Designing a minibinder against the ribonuclease VapC

A patch of protein that mixes oily side chains with charges and exposed backbone is an awkward thing to cover. A binder has to shield the hydrocarbon from water without stranding the polar groups beside it. That was the problem posed by this site on ribonuclease VapC from Planctomycetota, where leucine, isoleucine and proline lie among serines, aspartates and arginine. All structures here were modelled, and every verdict on binding came from a computed assessment of the interface, not a measurement.

The target sequence: MLVYLDSVICIYAVEGAPSFQARARARLAKAVAAKGIPVISDLTWLECRFKPIRLRDAVGLAEMEAFLNSSDVLRAPITTTVFERACQIRARHNFRLADALHLAAAIEPGCDLFLTNDHRLGKFPDIAVEVLG

The starting 75-residue minibinder: MTPDEILESLLARAKEEGMTPEEAAEELARLLARYPPREQIKLAYMFQHAYVRAGYSHEEGQRVMEAFLAVLARQ

Backbone model:
Amino acid sequence: MLVYLDSVICIYAVEGAPSFQARARARLAKAVAAKGIPVISDLTWLECRFKPIRLRDAVGLAEMEAFLNSSDVLRAPITTTVFERACQIRARHNFRLADALHLAAAIEPGCDLFLTNDHRLGKFPDIAVEVLG
Amino acid sequence: MTPDEILESLLARAKEEGMTPEEAAEELARLLARYPPREQIKLAYMFQHAYVRAGYSHEEGQRVMEAFLAVLARQ
């Protein structure tokens, strides 16, 4: 089972307010206990690191990179095919560009679940979407 | 042999024989050829994950996946 993590789920797990962090961590632990593989993409790498870099938060950046570089996490590429799929998703559903890219990056490797906190993505039909929280 | 057993067996061989990522990818493609292409792609990503968990770098895992996809495209 491949479980794609929207960037916000990663951010919550590493640096979220205590209640959001606890829920994100609990859900990830449940997935891993059930032999699920957390999946991120190159976009996740960008979005999770942008703010610590801008704020010169070396400790926060190191903690985020430790999570994203974990051998427990599968990194899927953002390819030309992902961009093409994202274009179609955005055209059909009028999602934000980043959301369309995440959904496309989850579909290409065959992820079984897309984990997000955004209820607006919950009705997307081409992959199972679970809204945390 | 289940898909999981195939992936575990190849991982063990890759370590024992000192396969390069590209060599592992060629063998992976051979072993997965009997599955539908979408299933092959998903199983290859699962292999990439197991490969990195076994101590290979993320970069080496990406090389496996890139080489696998190149083999699949030539089919």
């Amino acid at each position: 089972m491949l479980v794609y993590l929207d960037s916000v789920i990663c951010i919550y797990a590493v640096e979220g307010a205590p209640s959001f962090q606890a829920r994100a961590r609990a859900r990830l632990a449940k997935a891993v206990a059930a032999k699920g593989i957390p999946v991120i993409s190159d976009l996740t790498w960008l979005e999770c690191r942008f703010k610590p870099i801008r704020l010169r938060d070396a400790v926060g950046l190191a903690e985020m990179e430790a999570f994203l570089n974990s051998s427990d996490v599968l990194r899927a590429p953002i390819t030309t095919t992902v961009f093409e799929r994202a274009c179609q998703i955005r055209a059909r559903h009028n999602f934000r560009l980043a959301d369309a890219l995440h959904l496309a990056a989850a579909i290409e490797p065959g992820c079984d679940l897309f984990l997000t906190n955004d209820h607006r993505l919950g009705k997307f039909p081409d992959i199972a979407v679970e809204v945390l929280g | 042999m289940t898909p999981d057993e195939i992936l575990e067996s190849l991982l063990a061989r890759a370590k024992e024989e000192g396969m390069t990522p590209e060599e592992a990818a060629e063998e992976l493609a051979r072993l997965l050829a009997r599955y539908p292409p979408r299933e092959q792609i998903k199983l290859a990503y699962m292999f990439q994950h197991a490969y990195v968990r076994a101590g290979y770098s993320h970069e080496e895992g990406q090389r496996v996946m890139e080489a696998f996809l190149a083999v699949l495209a030539r089919q």

In the starting model, the binder's third helix did most of the touching. Its Tyr45, Gln48 and His49 gathered around the target's Leu74, with Lys42 to one side and Val52 and Arg53 to the other, while His58 reached in from the fourth helix. At each step, a script made one or more swaps in the running best, and the variant was compared with that design.

The first step, R38L, was predicted to diminish binding. The binder's Arg38, on the third helix, sat near the target's Arg85, and leucine removed that meeting of like charges. Yet the variant could not be placed on the target with confidence. The contacts did not explain the setback, and the starting design stayed.

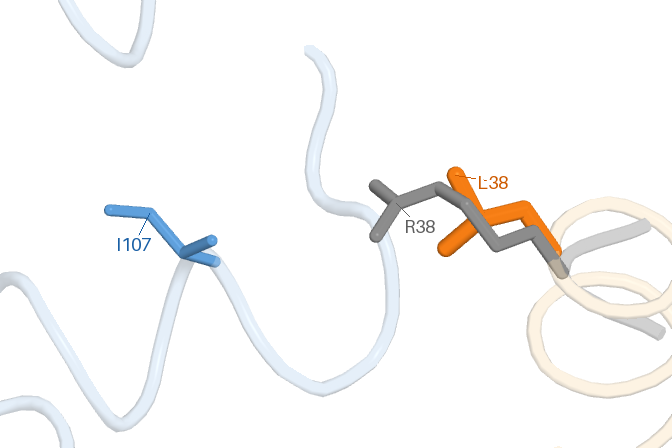
R38L near the target's Ile107, with the old side chain in gray, the new one in orange and target residues in blue. Dashes in these pictures mark polar contacts in a single prediction; the text counts only contacts that most of the models share.

M65R scored far above the starting design and became the running best. Met65, on the binder's fourth helix, had made no consistent contact, whereas arginine lay against the target's Pro77. Its long side chain may have covered the proline ring while keeping its charge in water. The gain came even though the binder's Tyr45 lost touch with the target's Leu74 and Pro77, and His58 gave up a hydrogen bond to the target's Ser70 backbone.

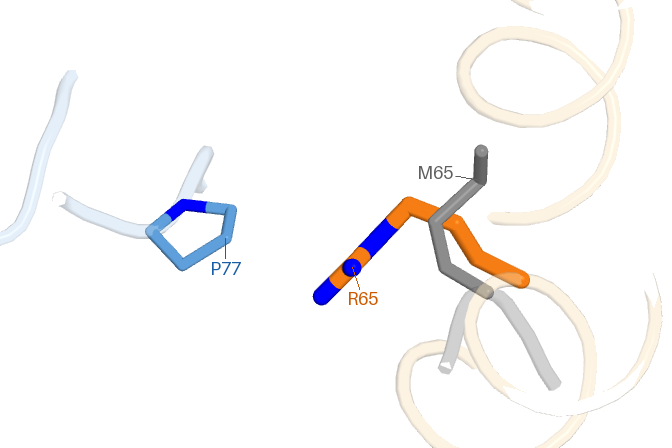
M65R beside the target's Pro77.

R38I+V52Y was predicted to bind far worse and was dropped. The binder's Val52 had rested on the target's Ser71, and the variant had no reliable binding geometry. Tyrosine may have been too bulky there, but the simultaneous loss of the binder's Arg38 prevented assigning blame.

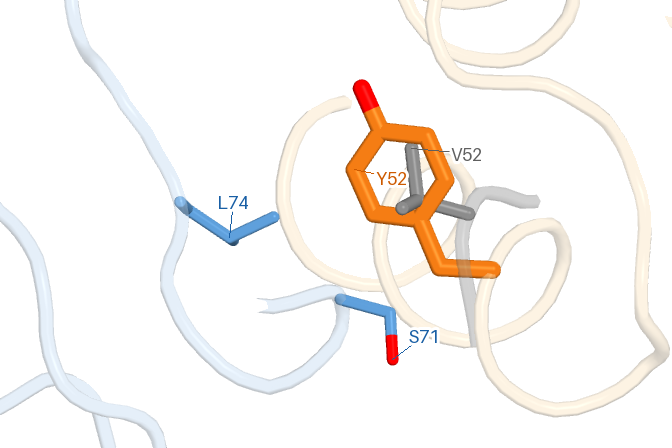
V52Y with the target's Ser71 and Leu74.

L31A scored level with the running best and was not kept. Neither leucine nor the smaller alanine at this position on the binder's second helix made lasting contact with the target.

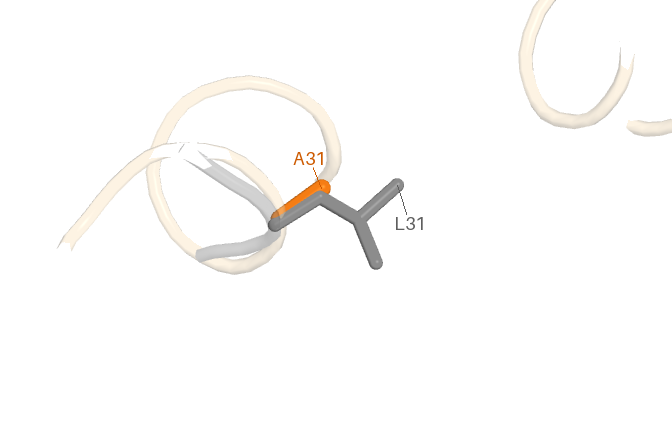
L31A, with no target residue close enough to draw.

For Y45I, the predicted effect was strongly negative. The binder's Tyr45 had been lying against the target's Ala76 and Pro109, and with isoleucine the model no longer settled on a convincing complex. Aromatic rings stack well on proline, and a shorter, branched side chain probably could not provide the same cover. Tyrosine stayed.

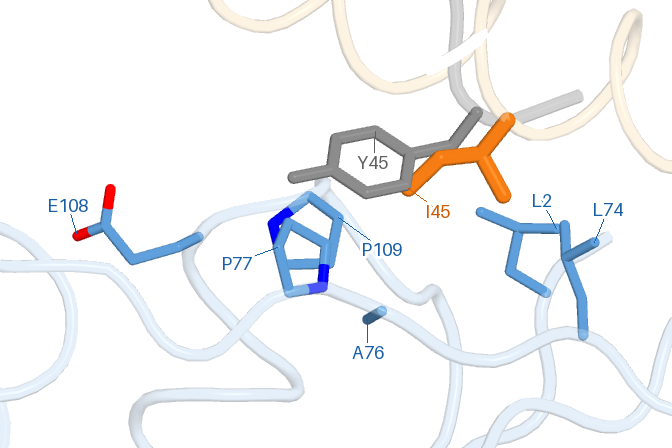
Y45I among target residues including Leu74, Ala76, Pro77 and Pro109.

R38F+K42L underperformed by a wide margin in silico and was discarded. The binder's Lys42 had leaned on the target's Leu2 and formed a salt bridge with its Asp112. Leucine cannot supply that charge, a plausible reason why the variant's placement became uncertain, although phenylalanine at binder position 38 could also have been responsible.

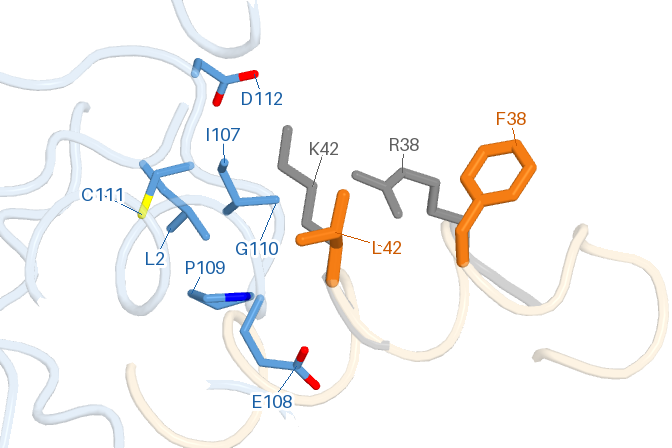
R38F+K42L laid onto the earlier design's pose, near target residues including Leu2, Ile107 and Asp112.

L69E was predicted to boost binding and was carried forward. Neither leucine nor glutamate at this spot on the binder's fourth helix held a contact with the target. Elsewhere, though, the binder's Lys42 gained contact with the target's Gly110, and Tyr45 returned to the target's Leu74 and Pro77. The benefit therefore looked indirect, perhaps a small change in how the helices sat.

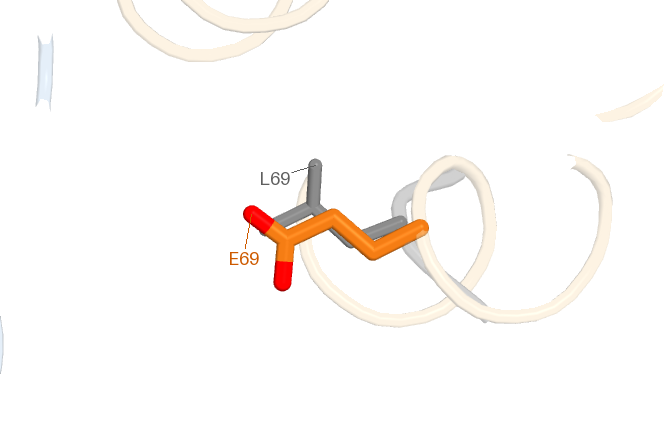
L69E, with no target residue near enough to be shown.

I41W scored below the new running best and was set aside. Ile41, on the binder's third helix, had only grazed the target's Glu108, while tryptophan made a hydrogen bond to that residue's backbone. However, the binder's Lys42 lost the target's Gly110, and Tyr45 lost its hold on Pro77. The large ring may have bought its bond at the expense of its neighbours' fit.

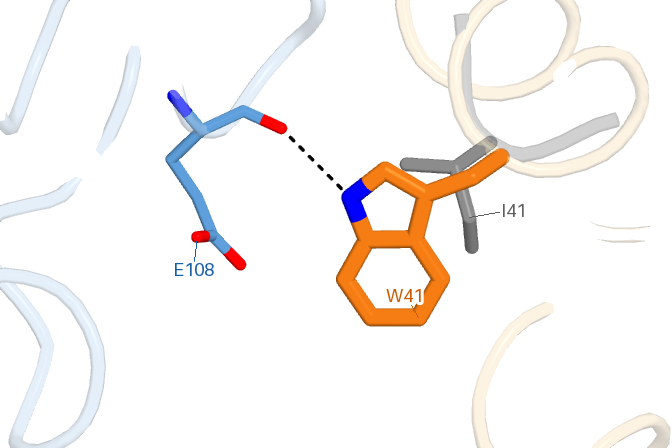
I41W next to the target's Glu108.

Y45I+R65L was predicted to bind much worse, so neither swap survived. By now the binder's Tyr45 spanned the target's Leu74, Ala76, Pro77 and Pro109, and Arg65 also covered Pro77. Replacing both left no trustworthy model of the complex. Since Y45I had already been damaging alone, this said little about leucine at binder position 65.

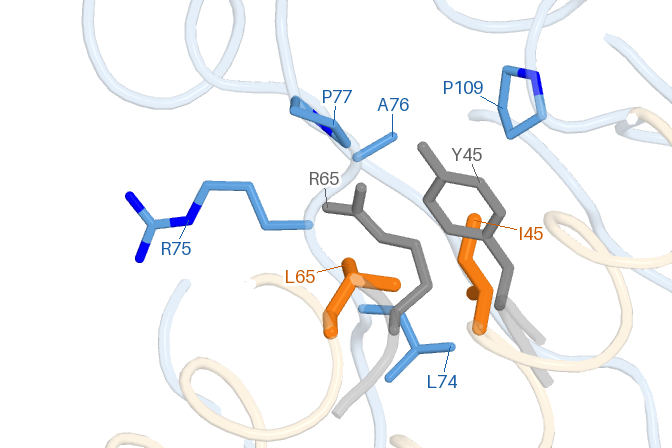
Y45I+R65L facing the target's Leu74, Arg75, Ala76, Pro77 and Pro109.

H49K scored far below the running best and was rejected. His49, on the binder's third helix, had nestled against the target's Ile37, Asp72 and Leu74. Lysine might seem a natural partner for the aspartate, but the variant found no dependable position on the target. A flexible, charged chain was probably a poor substitute for a flat ring against the oily side chains there.

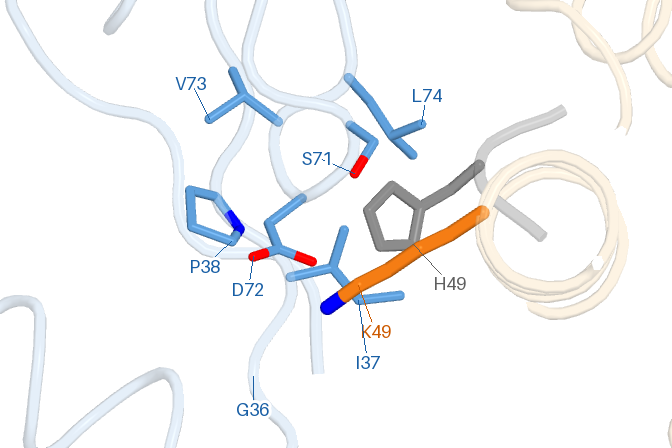
H49K with target residues including Ile37, Asp72 and Leu74.

E39R+H49Y outperformed the running best in silico, and both swaps were kept. Tyr49 preserved the histidine's contacts with the target's Ile37, Asp72 and Leu74 and added Val73, although the binder's Arg53 lost a hydrogen bond to the target's Ser71. Binder position 39 had no persistent contact as either glutamate or arginine. The broader ring was the more obvious explanation, but the charge reversal was never separated from it.

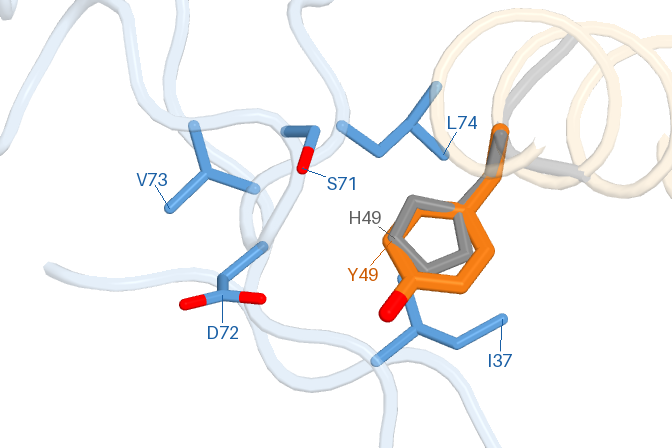
H49Y with the target's Ile37, Ser71, Asp72, Val73 and Leu74.

K42R+Q48I was predicted to diminish binding sharply and went no further. The binder's Arg42 kept the salt bridge to the target's Asp112 and hydrogen-bonded to its Gly110 backbone, but lost the lysine's packing against Leu2 and Gly110. The binder's Gln48 had lain on the target's Leu74 and hydrogen-bonded to its Arg75 backbone, whereas isoleucine merely brushed Leu74. Tyr45 also slipped off the target's Ala76. Either swap could have done the damage.

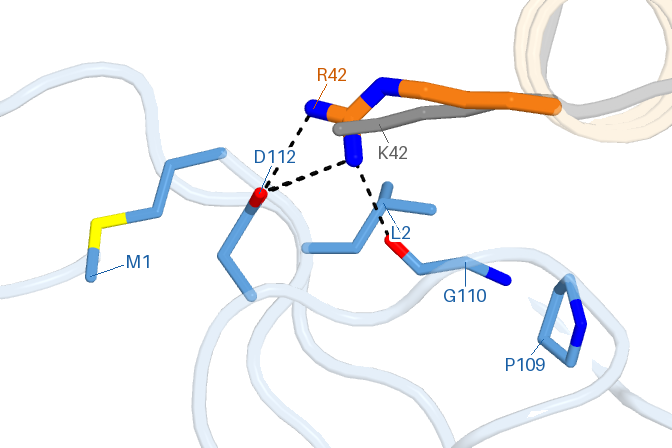
K42R near target residues including Leu2, Gly110 and Asp112.

With A50M+Q62E, predicted binding was essentially unchanged, and the running best stood. Position 50 on the binder's third helix did not engage the target as alanine or methionine. Position 62 on the fourth helix only skimmed the target's Arg75, before and after.

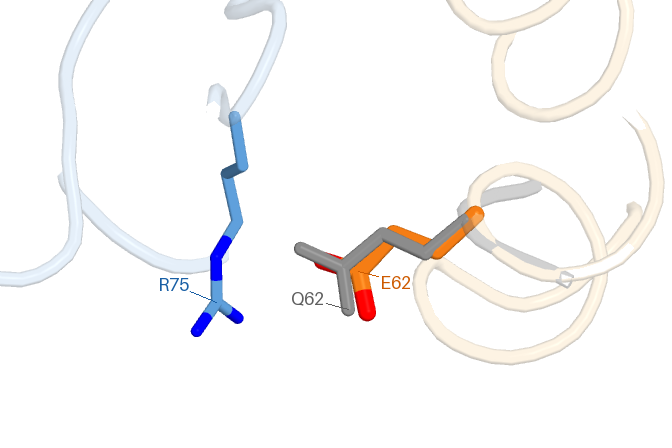
Q62E near the target's Arg75.

For Y49N, the predicted effect was large and negative, and tyrosine was retained. Asparagine still reached the target's Ile37 and Leu74 but let go of Asp72 and Val73, while the binder's Arg53 came away from the target's Ser71. Together with the histidine and lysine results, this suggested that the position wanted an aromatic ring broad enough to cover the patch.

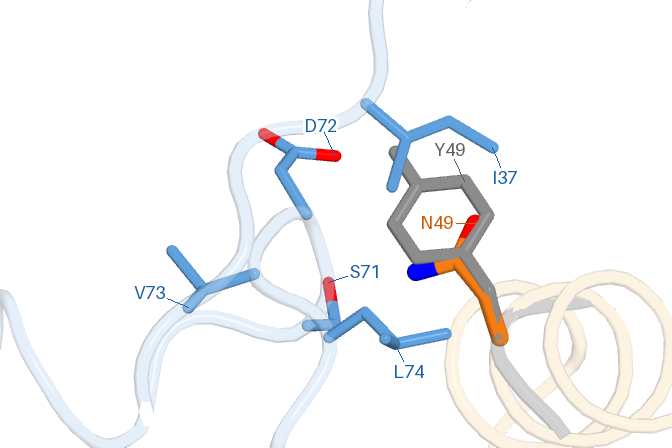
Y49N with the target's Ile37, Ser71, Asp72, Val73 and Leu74.

H58E was predicted to bind worse and was not adopted. In the running best, the binder's His58 hydrogen-bonded to the backbone of the target's Asn69 and Ser70 and lay against Asn69 and Arg75. Glutamate kept only a glancing contact with Arg75. Histidine can donate hydrogen bonds and a charged glutamate cannot, which may have mattered more than placing a negative charge near an arginine.

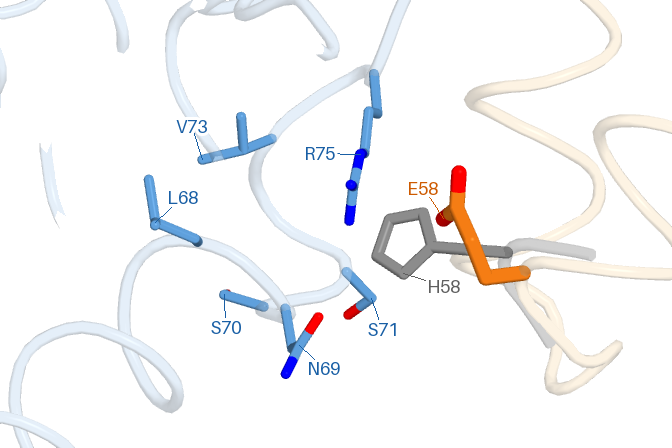
H58E among target residues including Asn69, Ser70 and Arg75.

Q62E, this time alone, scored about the same as the running best and was left out. The binder's glutamate remained at the fringe of the target's Arg75, as glutamine had been. Opposite charges that hardly meet evidently offered little.

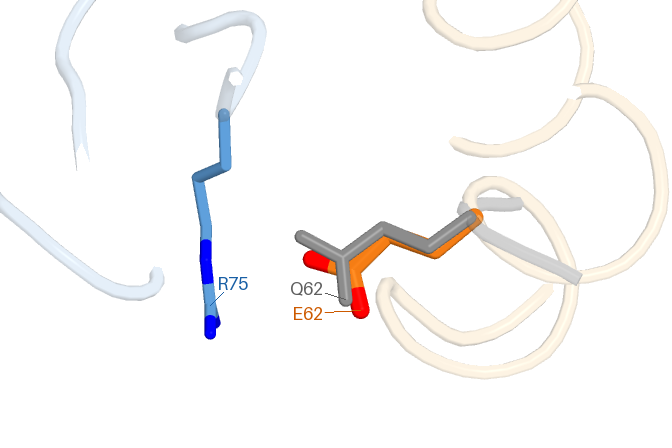
Q62E and the target's Arg75.

Q48Y underperformed heavily in silico, so glutamine stayed. Like the binder's Gln48, tyrosine lay on the target's Leu74 and hydrogen-bonded to its Arg75 backbone. The binder's Gln62 even gained a bond to that backbone, while Arg53 lost contact with the target's Ser71. The larger ring may have shifted the helix, but these contacts did not account for so large a drop.

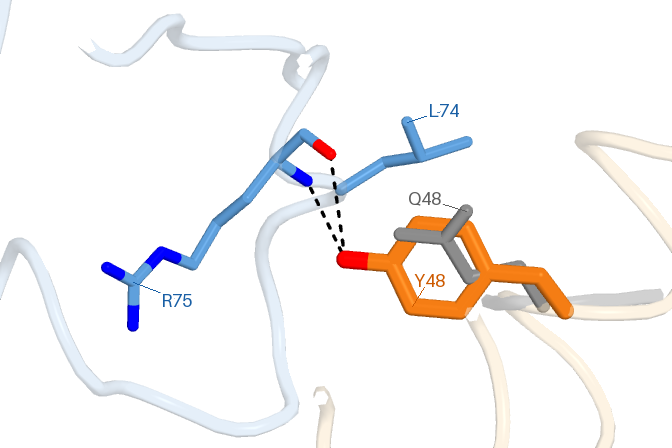
Q48Y against the target's Leu74 and Arg75.

E16A had a neutral predicted effect and was not carried forward. This position on the binder's first helix made no regular contact with the target, with or without its charge.

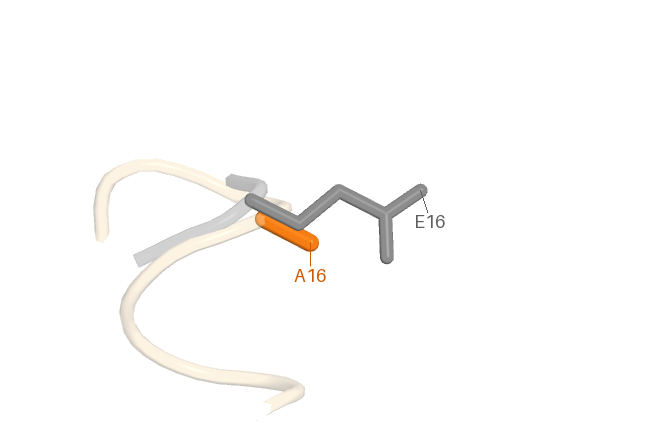
E16A, with no target residue within drawing range.

The best design overall carried E39R+H49Y+M65R+L69E. It was predicted to bind far better than the starting design, and its interface was modelled with confidence.

Its sequence: MTPDEILESLLARAKEEGMTPEEAAEELARLLARYPPRRQIKLAYMFQYAYVRAGYSHEEGQRVREAFEAVLARQ

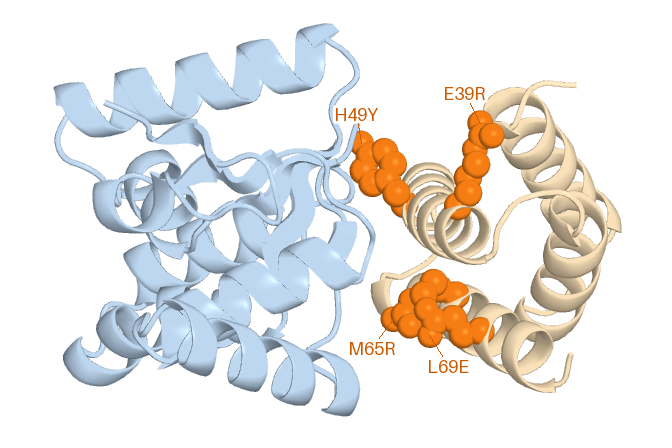
The whole final complex, with the target in pale blue, the binder in pale orange and the side chains that differ from the start as orange spheres.

The predictions favored a binder that lays aromatic rings over the target's oily patches: Tyr45 across Leu74, Ala76, Pro77 and Pro109, and Tyr49 across Ile37, Asp72, Val73 and Leu74. Between them, they favored slim, polar Gln48, which packed on the target's Leu74 while bonding to its Arg75 backbone. The largest predicted gain came from long-reaching Arg65 against the target's Pro77.

Around that core, the favored design met charge with charge, pairing its Lys42 with the target's Asp112 and its Arg53 with Asp72. It also set compact Val52 on the target's Ser71 and offered His58 to the backbone of Asn69 and Ser70. Of these, only His58 was tested alone. Glutamate at binder position 69 appeared to help indirectly.

The predictions argued against giving up the rings at binder positions 45 and 49, putting bulky aromatics at 41 or 48, or placing an acid at 58. They also disfavored every variant with a hydrophobic replacement for the binder's Arg38, despite the like charge nearby. On this target, a new hydrogen bond or a promising charge was not enough for a predicted gain when the surrounding fit suffered.